Nanobody against a stress-response A/B barrel protein: substitutions step by step

The target is a stress-response A/B barrel domain-containing protein from Atheliaceae, and the binder is a nanobody; residues are numbered sequentially along each chain as shown.

Target sequence: MTIYHILLIKFKPEATAEQRQDWVTRLIQLGKTIPAVKAVNTGKKIAGTYDKGWDEGAVLLFDNAEGLQEYLPHADHLAFIAQGSEIVIDGTVFDIDTSES

Starting nanobody, the first parent sequence: QVQLVESGGGLVQAGGSLRLSCAASGLEIVAYALGWFRQAPGKEREFVAAINYLNSKEYADSVKGRFTISRDNSKNTQYLQMNSLKPEDTAVYYCAAGVGQYVRAPESYQYWGQGTQVTVSS

The two are predicted to dock like this:
Amino acid sequence: MTIYHILLIKFKPEATAEQRQDWVTRLIQLGKTIPAVKAVNTGKKIAGTYDKGWDEGAVLLFDNAEGLQEYLPHADHLAFIAQGSEIVIDGTVFDIDTSES
Amino acid sequence: QVQLVESGGGLVQAGGSLRLSCAASGLEIVAYALGWFRQAPGKEREFVAAINYLNSKEYADSVKGRFTISRDNSKNTQYLQMNSLKPEDTAVYYCAAGVGQYVRAPESYQYWGQGTQVTVSS
């Protein structure tokens, strides 16, 4: 049973390529420091008419809802959010429990 | 130790305005969903408004267009601007902070203020 935690975000227009890459690197690092995060799947955006202007996206994988609930209050996750607040201006999260497909 | 302290409540005539503040200590609000709930005597606590860490805002239908939630991360404080107040808005107002994803649900909030009374006279 796997939870897909789907994240889409938008950066400030003035965010540099280095700042954007650093954000992605720090997101990937959550999969290394937070045991409940089983994978962080991210990659280069393929631009399209329907992307609604989202700049970056990722899917974090958890074994179950309990893992997601451990992630949400985790200190590393909260620090990641706080650091990202300097360049992230918008985002959305969409969670899927694949055991219910 | 986390504390949320509400201020700005009081007595106001119908049609008036109040601004509630909720100052936080012991956590950085920038990473949290922030909410306001209210409870009138004899009624269940109800959702009023929330703002998440990405500045997305939600409002109960009964207050939409009249209330505005905001936050100032540099002051570690969230606000509820209440305009066009009605007697039905009379309640104890609680601020909250949490990491749950359903911002309308009280269970999404791990930290709560003690409440501030808002009384709207006709």

All structures and outcomes on this page are computed predictions; none of the binding has been measured in an assay.

Step 1. The substitution V30N, in CDR1 of the nanobody, is predicted to be damaging. In the parent sequence, V30 lies against A82, a small residue on one of the target's helices. N30 still reaches A82 and adds a contact with the target's S85. Elsewhere, the binder's L54 and N55 pick up hydrogen bonds to the target strand at G91 and I89. These extra contacts do not rescue the prediction. A likely reason is that a polar amide is a poor match for the nonpolar surface of A82. The parent sequence is unchanged.

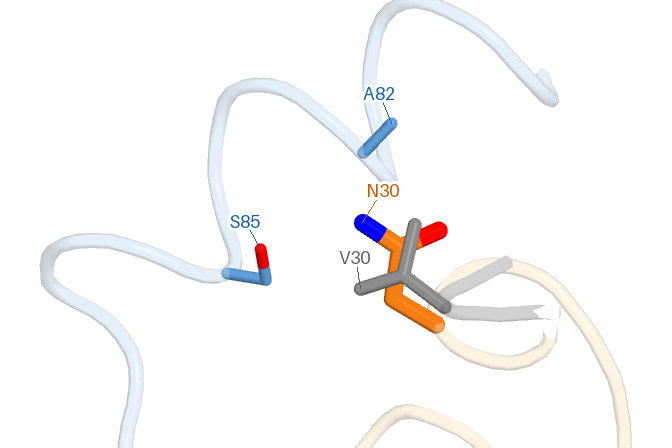
V30N close-up, with the old side chain in gray, the new one in orange and the target's A82 and S85 in blue. Only one of the repeated predictions is pictured each time, with dashes for its possible hydrogen bonds; the description keeps to bonds found in a majority of the models.

Step 2. Next comes Y32N, also in CDR1, and the modelled interface deteriorates severely. Y32 makes only a light contact with L78 on the target's helix. The model cannot place N32 with any confidence, so there is no reliable picture of what the new side chain does. One plausible reading is that this position needs a large aromatic side chain, which can rest on a nonpolar residue such as L78, whereas asparagine is smaller and polar. Even a light contact can therefore sit at a sensitive position. The substitution is dropped.

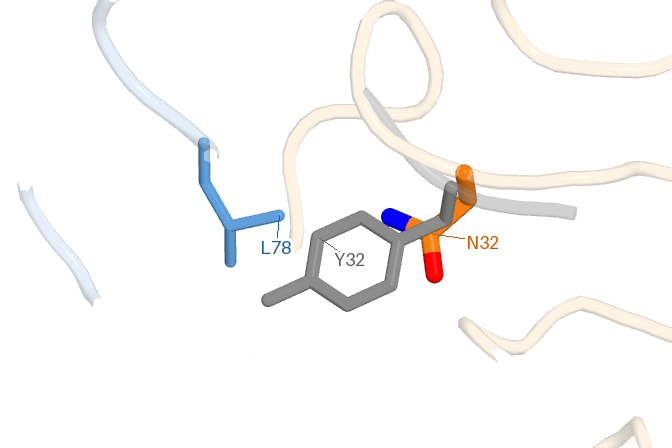
Y32N close-up, showing the old and new side chains near the target's L78.

Step 3. Q101E, in CDR3, is predicted to be beneficial, and it becomes part of the parent sequence. Q101 packs against the target's L72 and hydrogen-bonds to D95, an acidic residue on a strand. E101 keeps the contact with L72 but loses that hydrogen bond, and its negative charge now sits close to the negative charge of D95. On charge alone this should be unfavorable, so the listed contacts do not explain the gain.

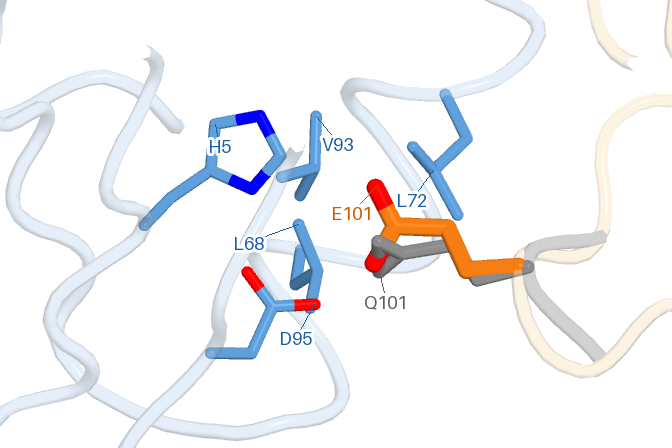
Q101E close-up, with the target's H5, L68, L72, V93 and D95 drawn.

Step 4. The same CDR3 position is changed again, this time by E101P, and the new version is predicted to bind much more weakly. E101 had packed on the target's L72 with its charge near D95. P101 still packs on L72 and also touches the target's Q69, so nonpolar contact is not what goes missing. What does go is the acidic group, and proline also restricts the backbone of the loop that carries it. Either could contribute, and the model does not separate them. E101 stays in the parent sequence.

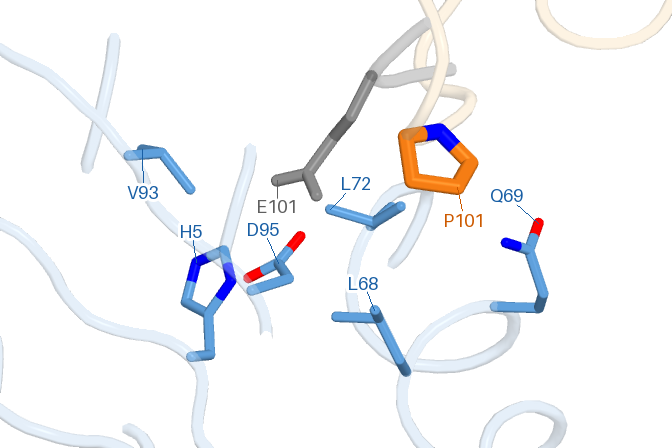
E101P close-up, with the target's H5, L68, Q69, L72, V93 and D95 drawn.

Step 5. S56G, in CDR2, is predicted to be advantageous and is carried forward. S56 has no lasting contact with the target, while G56 lies lightly against D90 and G91 on a target strand. The larger changes are in its neighbors. The binder's N52 now hydrogen-bonds to the backbone of the target's G91, and Y53 reaches L72 and H77. In exchange, A31 loses I81 and L54 loses T92. Removing a side chain may let this part of the loop settle closer to the strand, though that is an inference.

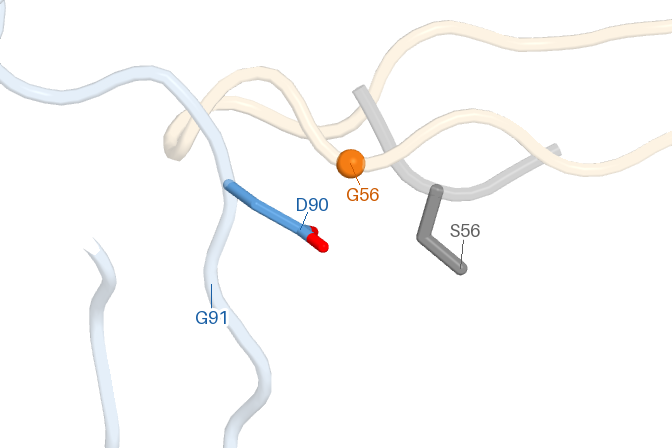
S56G close-up, beside the target's D90 and G91.

Step 6. With N55F, one residue earlier in CDR2, the design is less likely to bind, by the model. The side chain of N55 hydrogen-bonds to the backbone of the target's V88 and packs on I89. F55 makes no such hydrogen bond and only grazes I89. The binder's N52 also loses its bond to G91, and Y53 lets go of L72 and H77, while A31 regains I81. The simplest explanation is that phenylalanine has no polar group with which to replace the asparagine's hydrogen bond. N55 is kept.

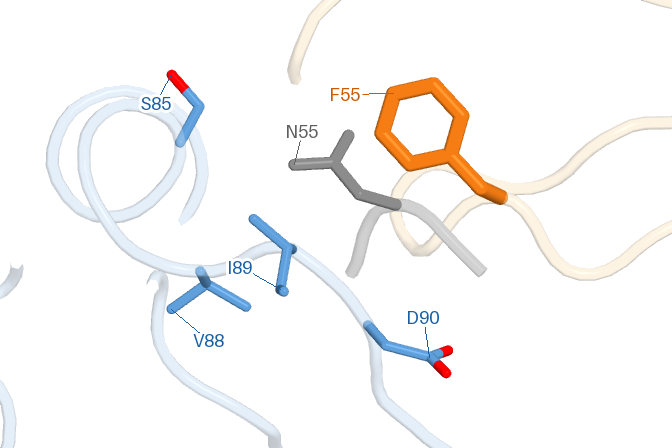
N55F close-up, with the target's S85, V88, I89 and D90 drawn.

Step 7. L54M, still in CDR2, is predicted to be strongly deleterious. L54 packs on the target's I9 and G91, while its backbone pairs by hydrogen bonds with the backbone of D90 and G91. M54 packs on G91 and T92 instead; the contact with I9 and the backbone pairing are both gone. N52 and Y53 lose the same contacts as in the previous step, and A31 again gains I81. Both residues are nonpolar, so polarity is not the issue. The difference in shape, compact and branched against long and flexible, may be. The parent sequence keeps L54.

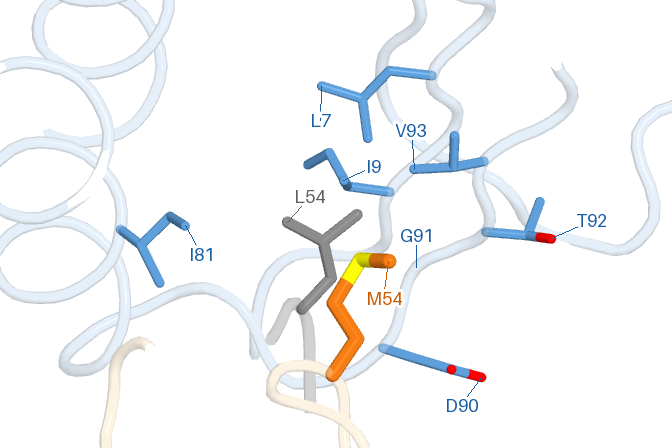
L54M close-up, with the target's L7, I9, I81, D90, G91, T92 and V93 drawn.

Step 8. Back in CDR1, V30A is predicted to bind more tightly, and A30 enters the parent sequence. Like V30 before it, A30 packs on A82 of the target helix. The new feature lies outside the CDRs, where the framework residue N73 of the binder now hydrogen-bonds to the target's S85. Alanine is smaller than valine and still nonpolar, so it may allow a slightly closer fit here without putting a polar group against A82, as asparagine did.

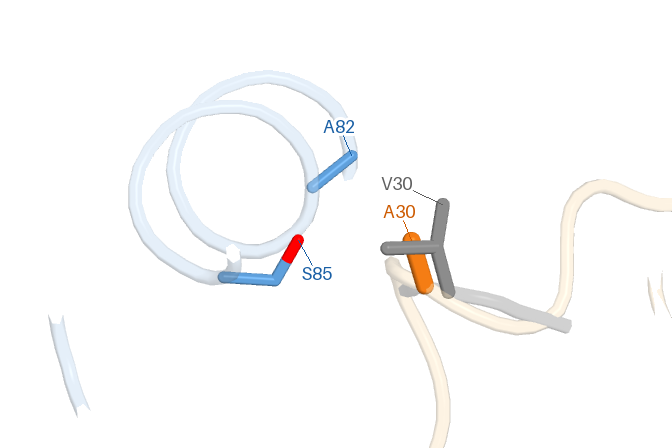
V30A close-up, with the target's A82 and S85 drawn.

Step 9. Two substitutions are made together, E28P in CDR1 and V99N in CDR3, and the pair is predicted to be damaging. E28 had only a faint contact with the target's A82, and P28 has none that lasts. N99 still packs on L72 and P73, as V99 did, and the binder's E101 gains a hydrogen bond to the target's H5. The contacts therefore give no clear cause. A polar amide against L72 and P73 is one suspect, but the pair cannot show which change does the harm. Neither is kept.

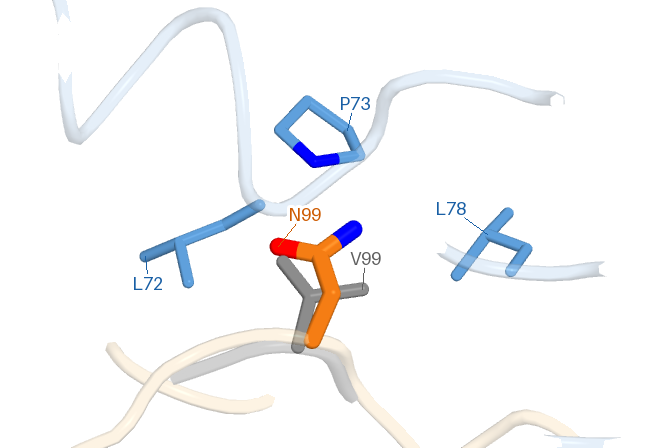
V99N close-up, from the pair with E28P, with the target's L72, P73 and L78 drawn.

Step 10. V99T, tested alone in CDR3, is predicted to be neutral. V99 packs on the target's L72 and P73; T99 keeps P73 but loses L72. At the same time E101 gains the hydrogen bond to H5 seen in the previous step. The loss and the gain may roughly offset each other. Threonine is close to valine in size, and its small polar group appears to be acceptable here. With no predicted benefit, the substitution is not carried forward.

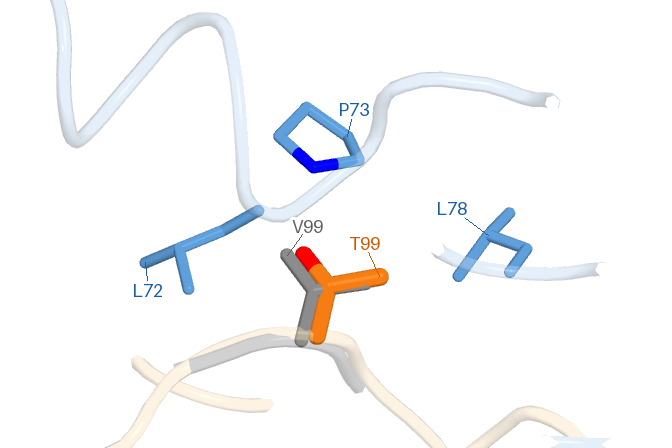
V99T close-up, with the target's L72, P73 and L78 drawn.

Step 11. I29V in CDR1 and Y53M in CDR2 are introduced together, and the modelled interface improves. Both join the parent sequence. Residue 29 has no lasting contact with the target before or after. Y53 packs on the target's L72, H77 and I81; M53 gives up L72 and holds the other two. E101 again gains its hydrogen bond to H5, but that bond also appeared in the last two steps without any predicted benefit, so it is not a sufficient explanation. Nor can the gain be assigned to one substitution, although only residue 53 touches the target.

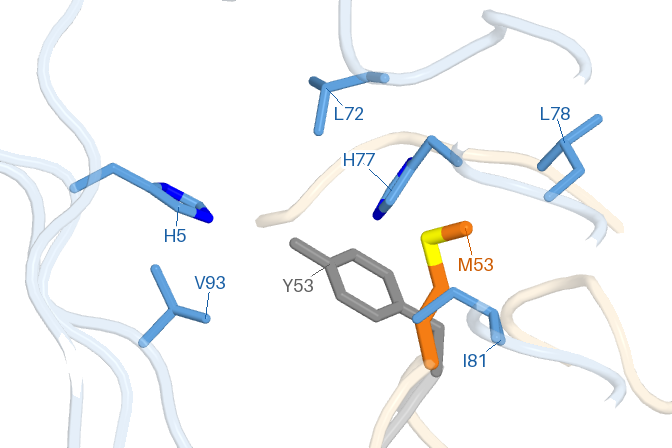
Y53M close-up, from the pair with I29V, with the target's H5, L72, H77, L78, I81 and V93 drawn.

Step 12. N52Q in CDR2 and E101A in CDR3 form another pair, and together they are predicted to be deleterious. The side chain of N52 hydrogen-bonds to the backbone of the target's G91, whereas Q52 merely brushes that residue. E101 bonds to H5 and packs on L72, with its charge near D95; A101 has no lasting contact at all. Both sites lose a polar interaction, which probably matters, but the shares cannot be divided. The parent sequence retains N52 and E101.

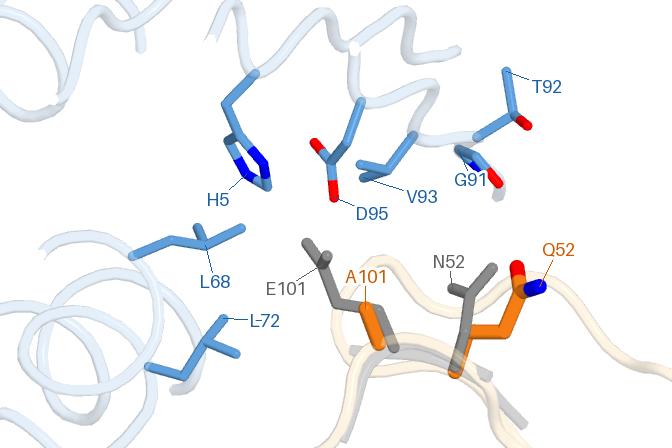
N52Q and E101A close-up, with the target's H5, L68, L72, G91, T92, V93 and D95 drawn.

Step 13. G56Y, in CDR2, is predicted to be highly damaging. G56 touches the target's D90 and G91 lightly, and Y56 does no more than that despite its far larger side chain. Nearby, L54 gains a contact with V88 while M53 loses H77. A bulky ring probably has no good place to go at this point, where the loop runs close to the strand. Glycine remains.

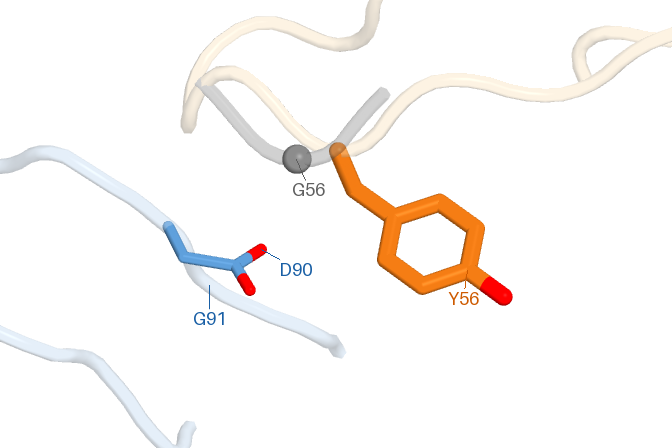
G56Y close-up, beside the target's D90 and G91.

Step 14. A31T, in CDR1, is predicted to bind far more weakly. A31 packs on the target's L78; T31 turns up against A82 instead. Its neighbors suffer as well: A30 loses A82, Y32 loses L78, and N73 loses its hydrogen bond to S85. Threonine is both larger and more polar than alanine, and a tightly packed helix surface may tolerate neither change. A31 stays.

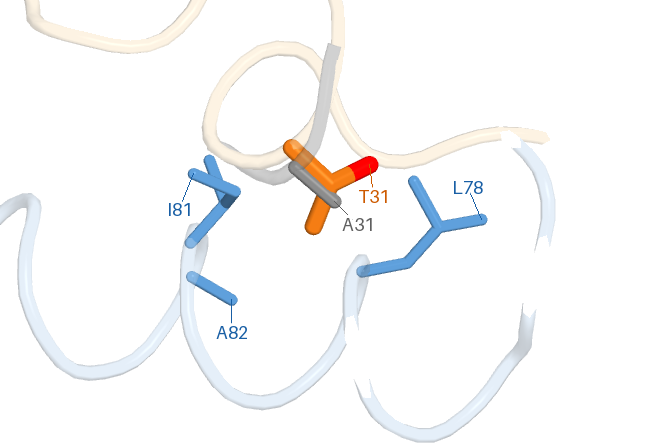
A31T close-up, with the target's L78, I81 and A82 drawn.

Step 15. E28Y, at the start of CDR1, is tolerated in the prediction, with no real change either way. E28 has a faint contact with the target's A82, and Y28 has no lasting one. That fits a position at the margin of the interface, where even a switch from an acidic to an aromatic side chain makes little difference. The parent sequence is left alone.

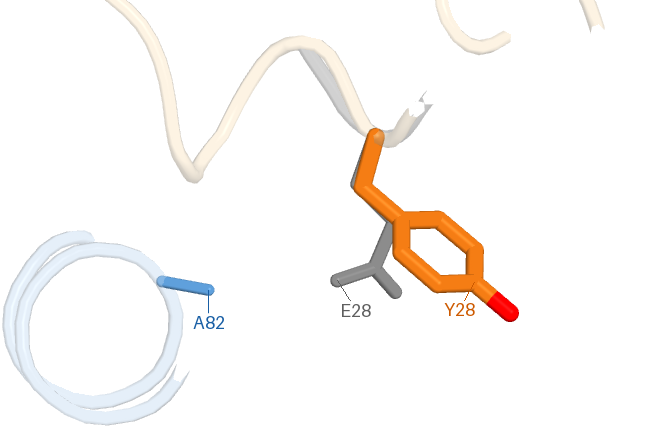
E28Y close-up, with the target's A82 drawn.

Step 16. G56E returns to the CDR2 glycine, and the modelled interface deteriorates sharply. G56 rests lightly by the target's D90 and G91, but the model gives no trustworthy position for E56. Any side chain adds bulk here, and this one also brings a negative charge to a site beside the acidic D90, a likely source of repulsion. G56 is retained.

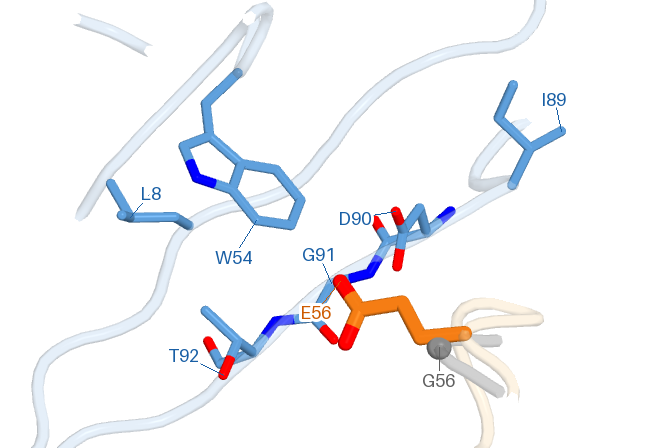
G56E close-up, with the variant laid onto the earlier design's pose and the target's L8, W54, I89, D90, G91 and T92 drawn.

The overall best design is therefore the parent sequence left by step 11. It differs from the start by I29V, V30A, Y53M, S56G and Q101E, is predicted to bind far better than the starting nanobody, and has a confidently modelled interface.

Final nanobody: QVQLVESGGGLVQAGGSLRLSCAASGLEVAAYALGWFRQAPGKEREFVAAINMLNGKEYADSVKGRFTISRDNSKNTQYLQMNSLKPEDTAVYYCAAGVGEYVRAPESYQYWGQGTQVTVSS

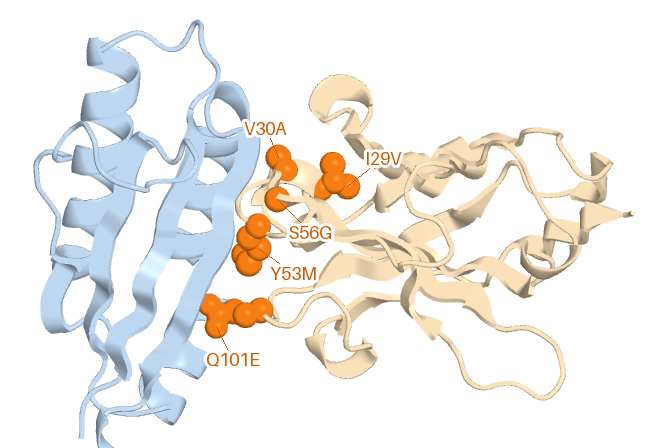
The whole final complex, with the target in pale blue, the binder in pale orange and the side chains that differ from the start as orange spheres.

What this target wants from a binder

The predictions favor a CDR2 loop that lies close along the target strand from V88 to G91. L54 should stay leucine, since even methionine is predicted to cost the backbone pairing with D90 and G91. N55 should keep a side chain able to hydrogen-bond to the backbone of V88. N52 probably plays a similar role at G91, though it was changed only together with E101. Position 56 favors glycine: serine is predicted to be worse, and tyrosine and glutamate much worse. At 53, methionine is acceptable against H77 and I81, but its own benefit is unproven because I29V came with it.

Against the target helix around L78 and A82, the predictions favor small, nonpolar residues at 30 and 31 and the aromatic tyrosine at 32. Asparagine at 30 or 32 and threonine at 31 are best avoided.

In CDR3, glutamate at 101 is favored over glutamine and strongly over proline, although its closeness to D95 leaves the reason open. Alanine there was tried only alongside N52Q. Position 99 accepts valine or threonine beside P73; asparagine is doubtful but was not tested alone. Position 28 tolerates tyrosine, while proline remains unresolved.

A broader lesson is that a new hydrogen bond does not guarantee a better prediction. The one between E101 and H5 appears in variants predicted to be better, equal and worse, so what the rest of the interface gives up matters just as much.